# A nanobody against a Streptomyces DUF4304 protein

The target is a DUF4304 domain-containing protein from an unclassified Streptomyces.

Target sequence: METTSEVFAGAVRAGIEPGLRRLGFVGSRGCFELRDPEVWRLLGIQKAGGSSSSRVRFTVNVMIMDKSVWEEARTGFSKAPARPNPNNVYGQWGRPRRIGALLPGGVDHWWEVTARTSPERLAAGVLSAVEDYALPFLRGGTP

Starting nanobody, numbered sequentially along the chain: EVQLVESGGGVVQPGGSLRLSCVASRIPVVATAIAWYRQTPGNQRDWLATIAGRRIIDYADSVKGRFTVSRDNAKNTVYLQMNSLRPEDTALYYCRDDINEYWGQGTLVTVSS

Structure prediction before any mutation:
Amino acid sequence: METTSEVFAGAVRAGIEPGLRRLGFVGSRGCFELRDPEVWRLLGIQKAGGSSSSRVRFTVNVMIMDKSVWEEARTGFSKAPARPNPNNVYGQWGRPRRIGALLPGGVDHWWEVTARTSPERLAAGVLSAVEDYALPFLRGGTP
Amino acid sequence: EVQLVESGGGVVQPGGSLRLSCVASRIPVVATAIAWYRQTPGNQRDWLATIAGRRIIDYADSVKGRFTVSRDNAKNTVYLQMNSLRPEDTALYYCRDDINEYWGQGTLVTVSS
């Protein structure tokens, strides 16, 4: 019998991440990008704080950030990474969105995982939400 | 909380067709797994079909070829198209969010000569 953590990790590693790569993303460990010479087009998997051994909640964040804007912004932070984190908000810089704001209805959306959750069906729902709503935002959006 | 509302049931002659609708609120149907079930009096609910994401569509053998599940994301609705209906298809039909484990209230389909 799989634990909730094993179900979540399995859905991410075996379903969601390979599916994101099929959609053109590169990355690992819950952080992904669509490569572009001038724009960060980023996707992050965000696990909720307060997840427990019986329940894990997570969502997807996306961000569009002009690379030159990020380089200028990061000079104000002493240990800023070379690539912004799609799960962070950087004041007025960039265009962060949680996936629920992009979905039909526009309501914040979190997936909930228990030991009974089908990893395959969970991953299918995540990937269709990304493909149909997050990907058009990332591909069509400008900084 | 998730709510699912079925509609489209009614009375139809054998060989006829009906389209059932399952309208969801508080959950985008694109992001979850929606399944159809049916139940006759005194029996357990029988699984019929599932749609999950873009690529998972599965059917029970008893309805394969006659029933088709589909989804309209803009209307947040999942459909069950039922063709070549038979008297044994008479049942109360439910949709369910199989990930979050929420049931609709059901819609009655009667197939009678």

Every structure and every effect on binding described here is a computed prediction, not a measurement.

## The face of the target helix

Which direction does predicted affinity move with G53->S? In the starting design, our first reference, G53 sits in CDR2 and only grazes A124, G125 and S128 on a target helix.

Upward, and this variant becomes the reference. The serine rests against target S128. Elsewhere, binder V30 meets target D132, and framework R71 gains a hydrogen bond to target S128 and a salt bridge to D132. Binder A52 and I56 ease away from target R121, and binder R54 from target E131. A small side chain probably fills space that glycine leaves open, reseating the binder on the helix.

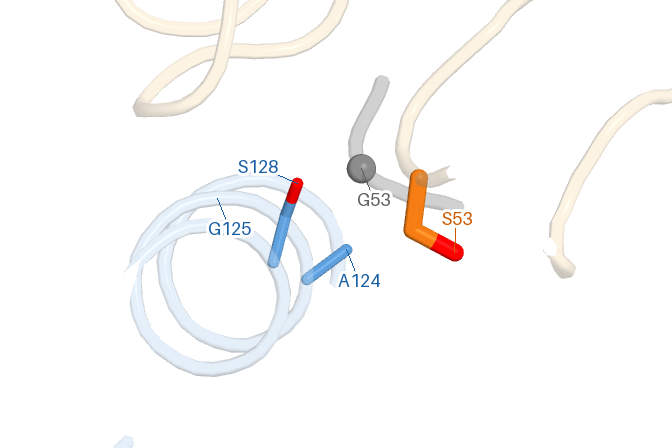
G53->S, with the old residue in gray, the new one in orange and target A124, G125 and S128 in blue. Here and below, any dashes link polar atoms that lie close in one sampled model; some don't hold up in repeat predictions, and the text doesn't count them.

Can we order D98->Y without worrying about losing binding? D98, in CDR3, lies against target R121 and forms a salt bridge with it.

No, predicted binding drops steeply. The variant cannot be placed reliably on the target, so we have no new contacts to read. The charge is gone, but the trouble may well be fitting a bulky, rigid ring beside the arginine.

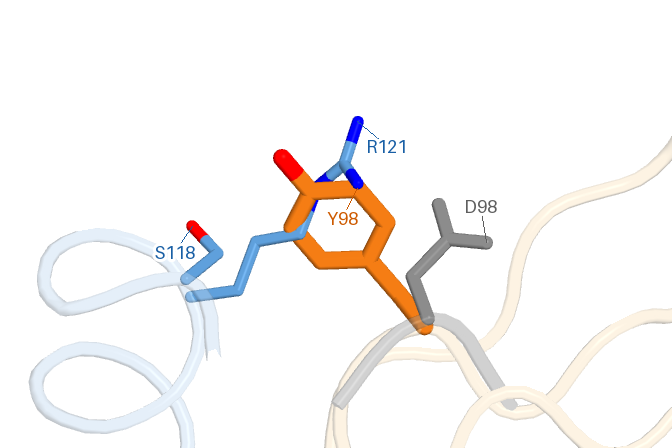
D98->Y overlaid on the reference pose, with target S118 and R121.

Briefly, what does T32->V do to binding? T32 belongs to CDR1 and makes only glancing contact with target G125.

It impairs predicted binding. Valine brushes that glycine much as threonine does, and binder R54 regains contact with target E131, but binder D98 loses its hold on target R121, salt bridge included. Since threonine and valine are nearly the same shape, the missing hydroxyl is the likely cause, perhaps through an effect on how the loops sit.

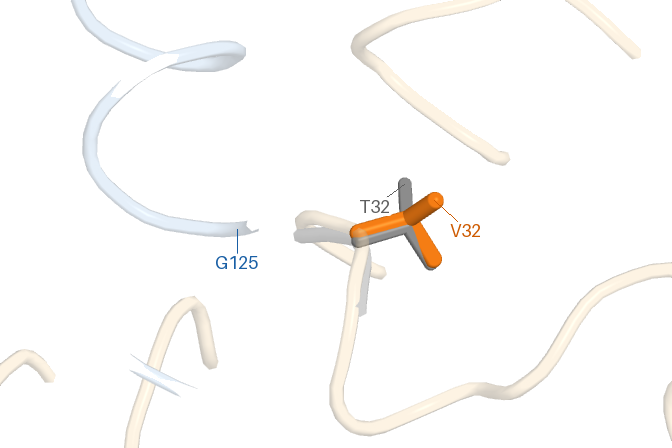
T32->V beside target G125.

True or false: the R54->L variant binds less tightly than the reference? R54, in CDR2, forms a salt bridge with target D132.

True, it is predicted to bind far less tightly, and no dependable pose emerges. Leucine cannot pair with a carboxylate, and a greasy side chain is probably a poor neighbor for the acidic patch at target E131 and D132.

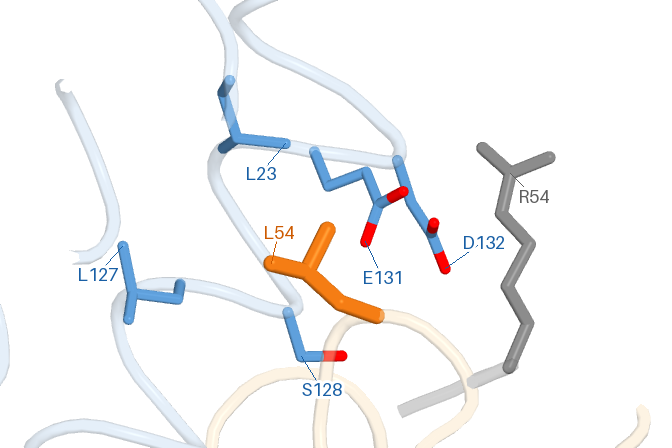
R54->L overlaid on the reference pose, with target residues including S128, E131 and D132.

Which way does affinity go with R96->L? R96, in CDR3, holds its positive charge close to that of target R121.

Downward, in the prediction. The leucine makes no lasting contact with the target. Removing a repulsion might seem helpful, so the contacts do not explain this result. The arginine may help support the binder's own loops.

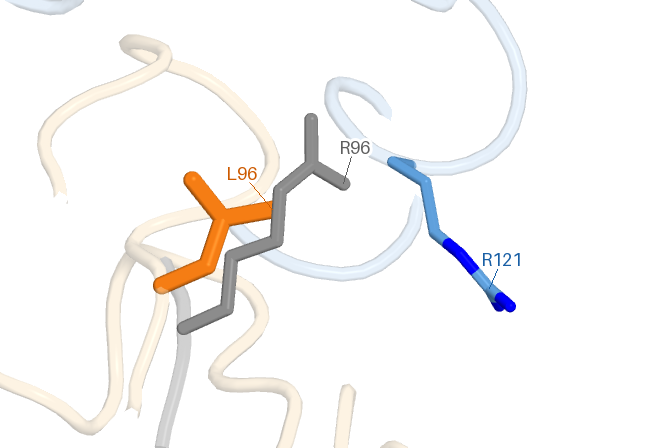
R96->L near target R121.

Is A52->T safe to order if we want to keep binding? A52, in CDR2, makes a backbone hydrogen bond to target S128.

No, binding is expected to fall sharply, and the model finds no convincing way to seat the variant. Where a backbone comes this close to the helix, there may be no room for a side chain that branches at its first carbon.

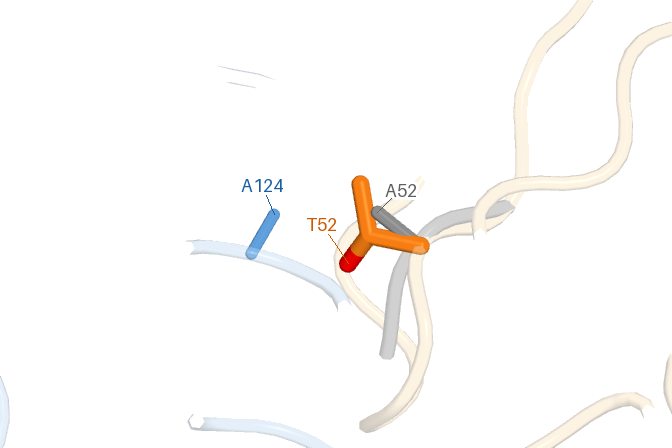
A52->T overlaid on the reference pose, with target A124.

In a word or two, V30->G and binding? V30, in CDR1, nestles against target S128, D132 and Y133, with a backbone hydrogen bond to S128.

Badly impaired, by prediction, with no trustworthy pose to inspect. Glycine can still make backbone hydrogen bonds, so the likelier loss is the close fit of the valine side chain, along with some of the loop's stiffness.

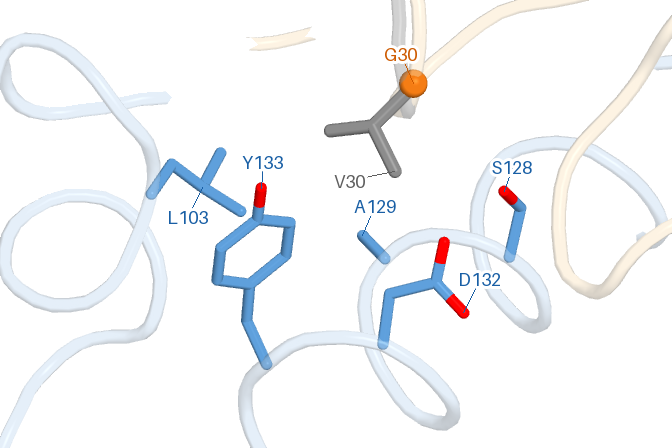
V30->G overlaid on the reference pose, with target L103, S128, A129, D132 and Y133.

## Around target R121 to G125

True or false: D98->Q weakens binding relative to the reference? Recall that this CDR3 aspartate both touches target R121 and pairs with its charge.

False, the variant is predicted to bind more tightly, and G53->S/D98->Q is now the reference. Glutamine still lies against the arginine, though without a salt bridge. A negative charge therefore seems dispensable here. Taken together with the tyrosine variant, this suggests that the position suits a slim, flexible, polar side chain.

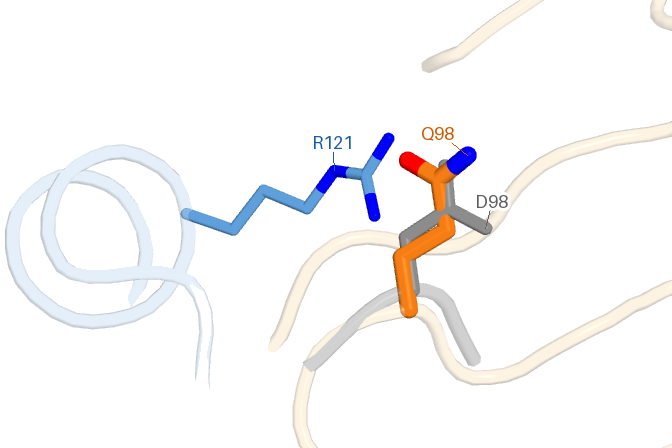
D98->Q beside target R121.

Where does I56->M take the affinity? In the reference, I56 of CDR2 just skims target A124.

Downward, as computed. Methionine makes fuller contact with that alanine, but a hydrogen bond between the backbones of binder V30 and target A129 disappears. The longer side chain may nudge the binder enough that a gain in CDR2 is paid for in CDR1.

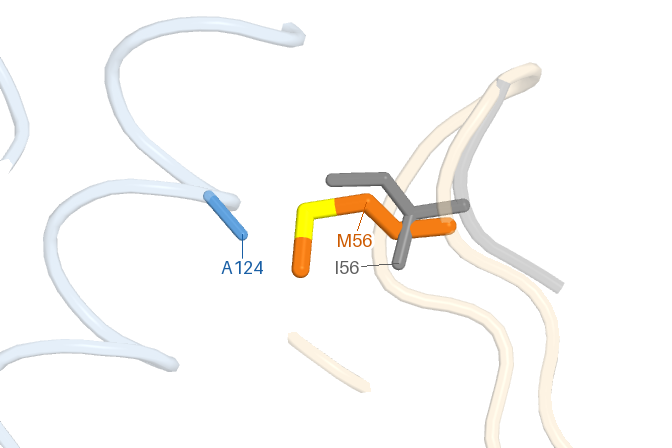
I56->M beside target A124.

Could we order I99->H with no fear for binding? I99, in CDR3, sits against target R121 and L122.

No, the predicted loss is large. Histidine leaves those partners and only brushes target E112 and T117. Binder A52 picks up contact with target R121, but binder V30 loses its backbone hydrogen bonds to target S128 and A129 and its contact with D132. A polar ring probably fits poorly in the isoleucine's nonpolar niche, shifting the whole binder.

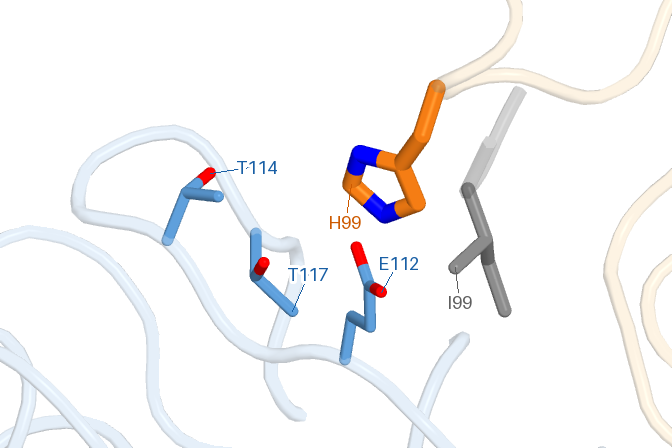
I99->H, with the reference binder overlaid on the variant's pose near target E112, T114 and T117.

Briefly, then, I99->M and binding? The same isoleucine, in contact with target R121 and L122, now gives way to an unbranched nonpolar side chain.

Predicted binding is severely impaired. Methionine keeps both local contacts, yet binder V30 loses the same interactions as in the histidine variant. Being hydrophobic is apparently not enough. Isoleucine's compact, branched shape may set the spacing that lets CDR1 reach the helix.

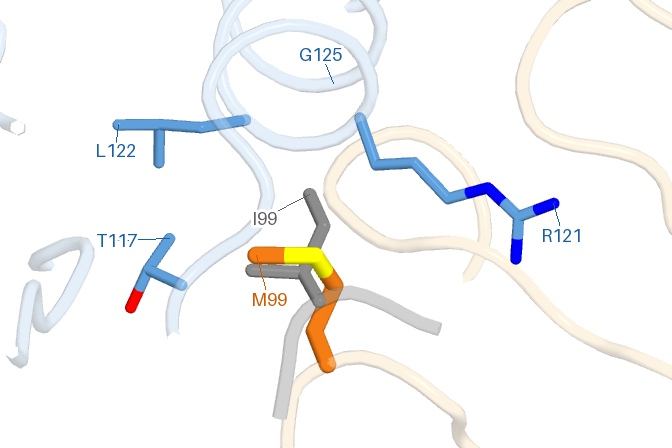
I99->M among target T117, R121, L122 and G125.

True or false: the T32->S variant holds the target less tightly than the reference does? This is again the CDR1 threonine that lightly touches target G125.

False, modelled binding is tighter, and the reference becomes T32->S/G53->S/D98->Q. Serine touches the glycine just as lightly, so the contacts offer no explanation. Comparison with valine does suggest one: the position may favor keeping the hydroxyl while shedding the methyl group.

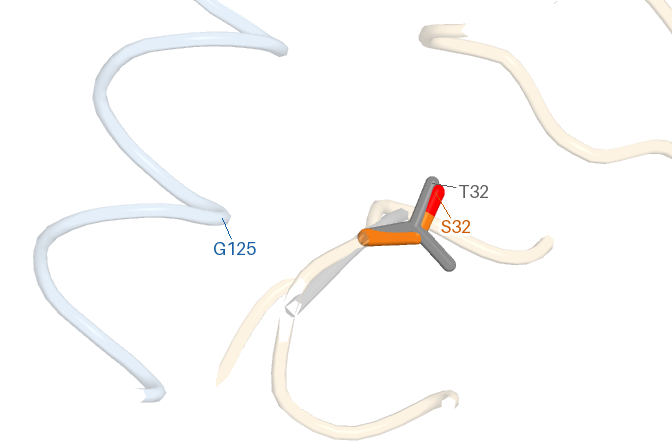
T32->S beside target G125.

## The target strand and neighboring loop

In which direction does N100->F move the affinity? N100, in CDR3, has only a faint contact with E112 on a target strand.

Far downward, by prediction, even though phenylalanine settles against target H109 and W111. Those new contacts do not account for the loss. Binder A31 uses the same two residues, so one possibility is that the ring crowds a surface CDR1 already occupies.

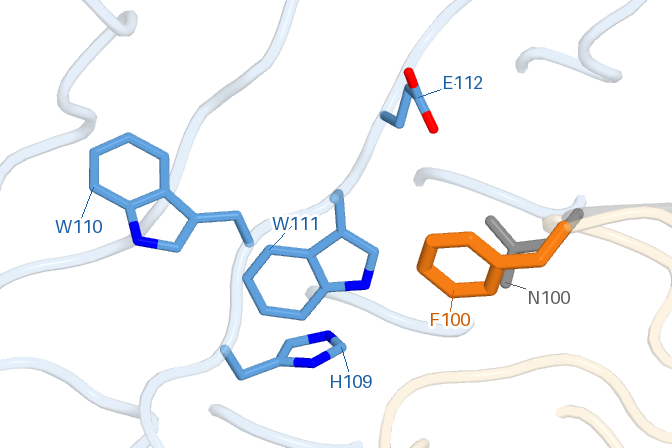
N100->F with target H109, W110, W111 and E112.

Can we order A31->Q and count on keeping binding? A31, in CDR1, tucks against target H109 and W111 and makes a backbone hydrogen bond to W111.

No, binding is expected to drop a great deal, and the variant's placement is too uncertain to interpret. Alanine's methyl group probably fills what little room there is. A long polar side chain could push the backbone out of hydrogen-bonding range.

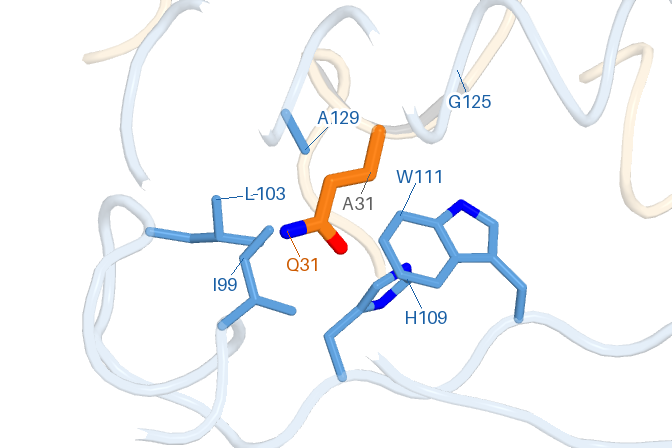
A31->Q overlaid on the reference pose, with target residues including L103, H109 and W111.

In short, what of V30->I and binding? This adds one carbon to the CDR1 valine that contacts target S128, D132 and Y133 and makes a backbone hydrogen bond to S128.

It greatly impairs predicted binding, leaving no credible model of the complex. With both glycine and isoleucine faring so poorly, the site appears closely matched to valine's size.

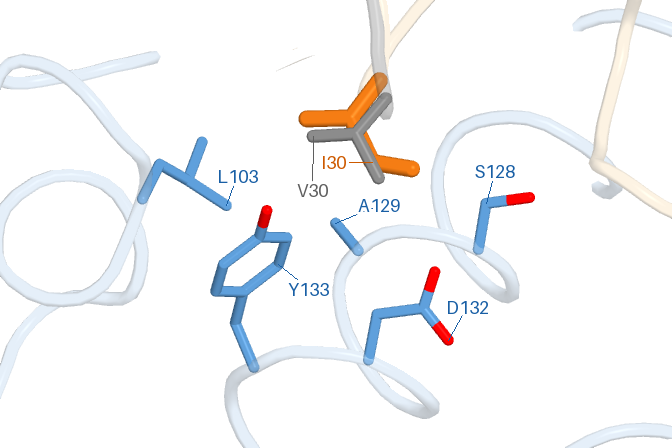
V30->I with target L103, S128, A129, D132 and Y133.

## The interface as a whole

The best design carries T32->S/G53->S/D98->Q. It is predicted to bind far better than the starting nanobody, and its interface is modelled with confidence.

Final sequence: EVQLVESGGGVVQPGGSLRLSCVASRIPVVASAIAWYRQTPGNQRDWLATIASRRIIDYADSVKGRFTVSRDNAKNTVYLQMNSLRPEDTALYYCRDQINEYWGQGTLVTVSS

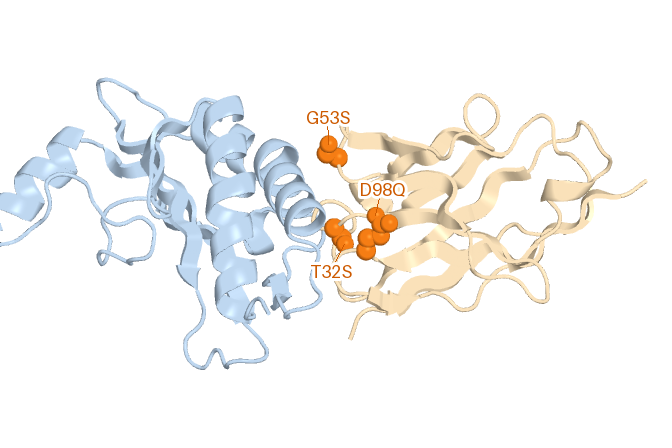
The final complex, with the target in pale blue, the binder in pale orange and the side chains of T32->S/G53->S/D98->Q as orange spheres.

So what does this target want from a binder? In CDR1, the predictions favor small, closely fitted residues: valine at 30 against target S128, D132 and Y133, alanine at 31 against target H109 and W111, and serine at 32. Binder P28, never varied, adds contact with target L103 and H109.

In CDR2, they favor alanine at 52 and serine at 53 close to the helix, with positive charge facing its acidic patch. In the final model, binder R54 and R71 pair with target D132, and binder R55 with target E131, although only R54 is tested by mutation.

Around target R121, they favor glutamine at binder position 98, which hydrogen bonds to the arginine in the final model, and isoleucine at 99, which also reaches target L122. Binder R96 is best kept despite its charge. Untested support comes from binder A33, T50 and D58 at target R121, and from a salt bridge between binder E101 and target R116.

The predictions argue against extra bulk at binder positions 30, 31 and 52, glycine at 30, aromatic rings at 98 to 100, methionine at 56 or 99, and nonpolar replacements at 32, 54 and 96. They favor preserving the close approach of the CDR1 backbone to the target over adding side-chain contacts elsewhere.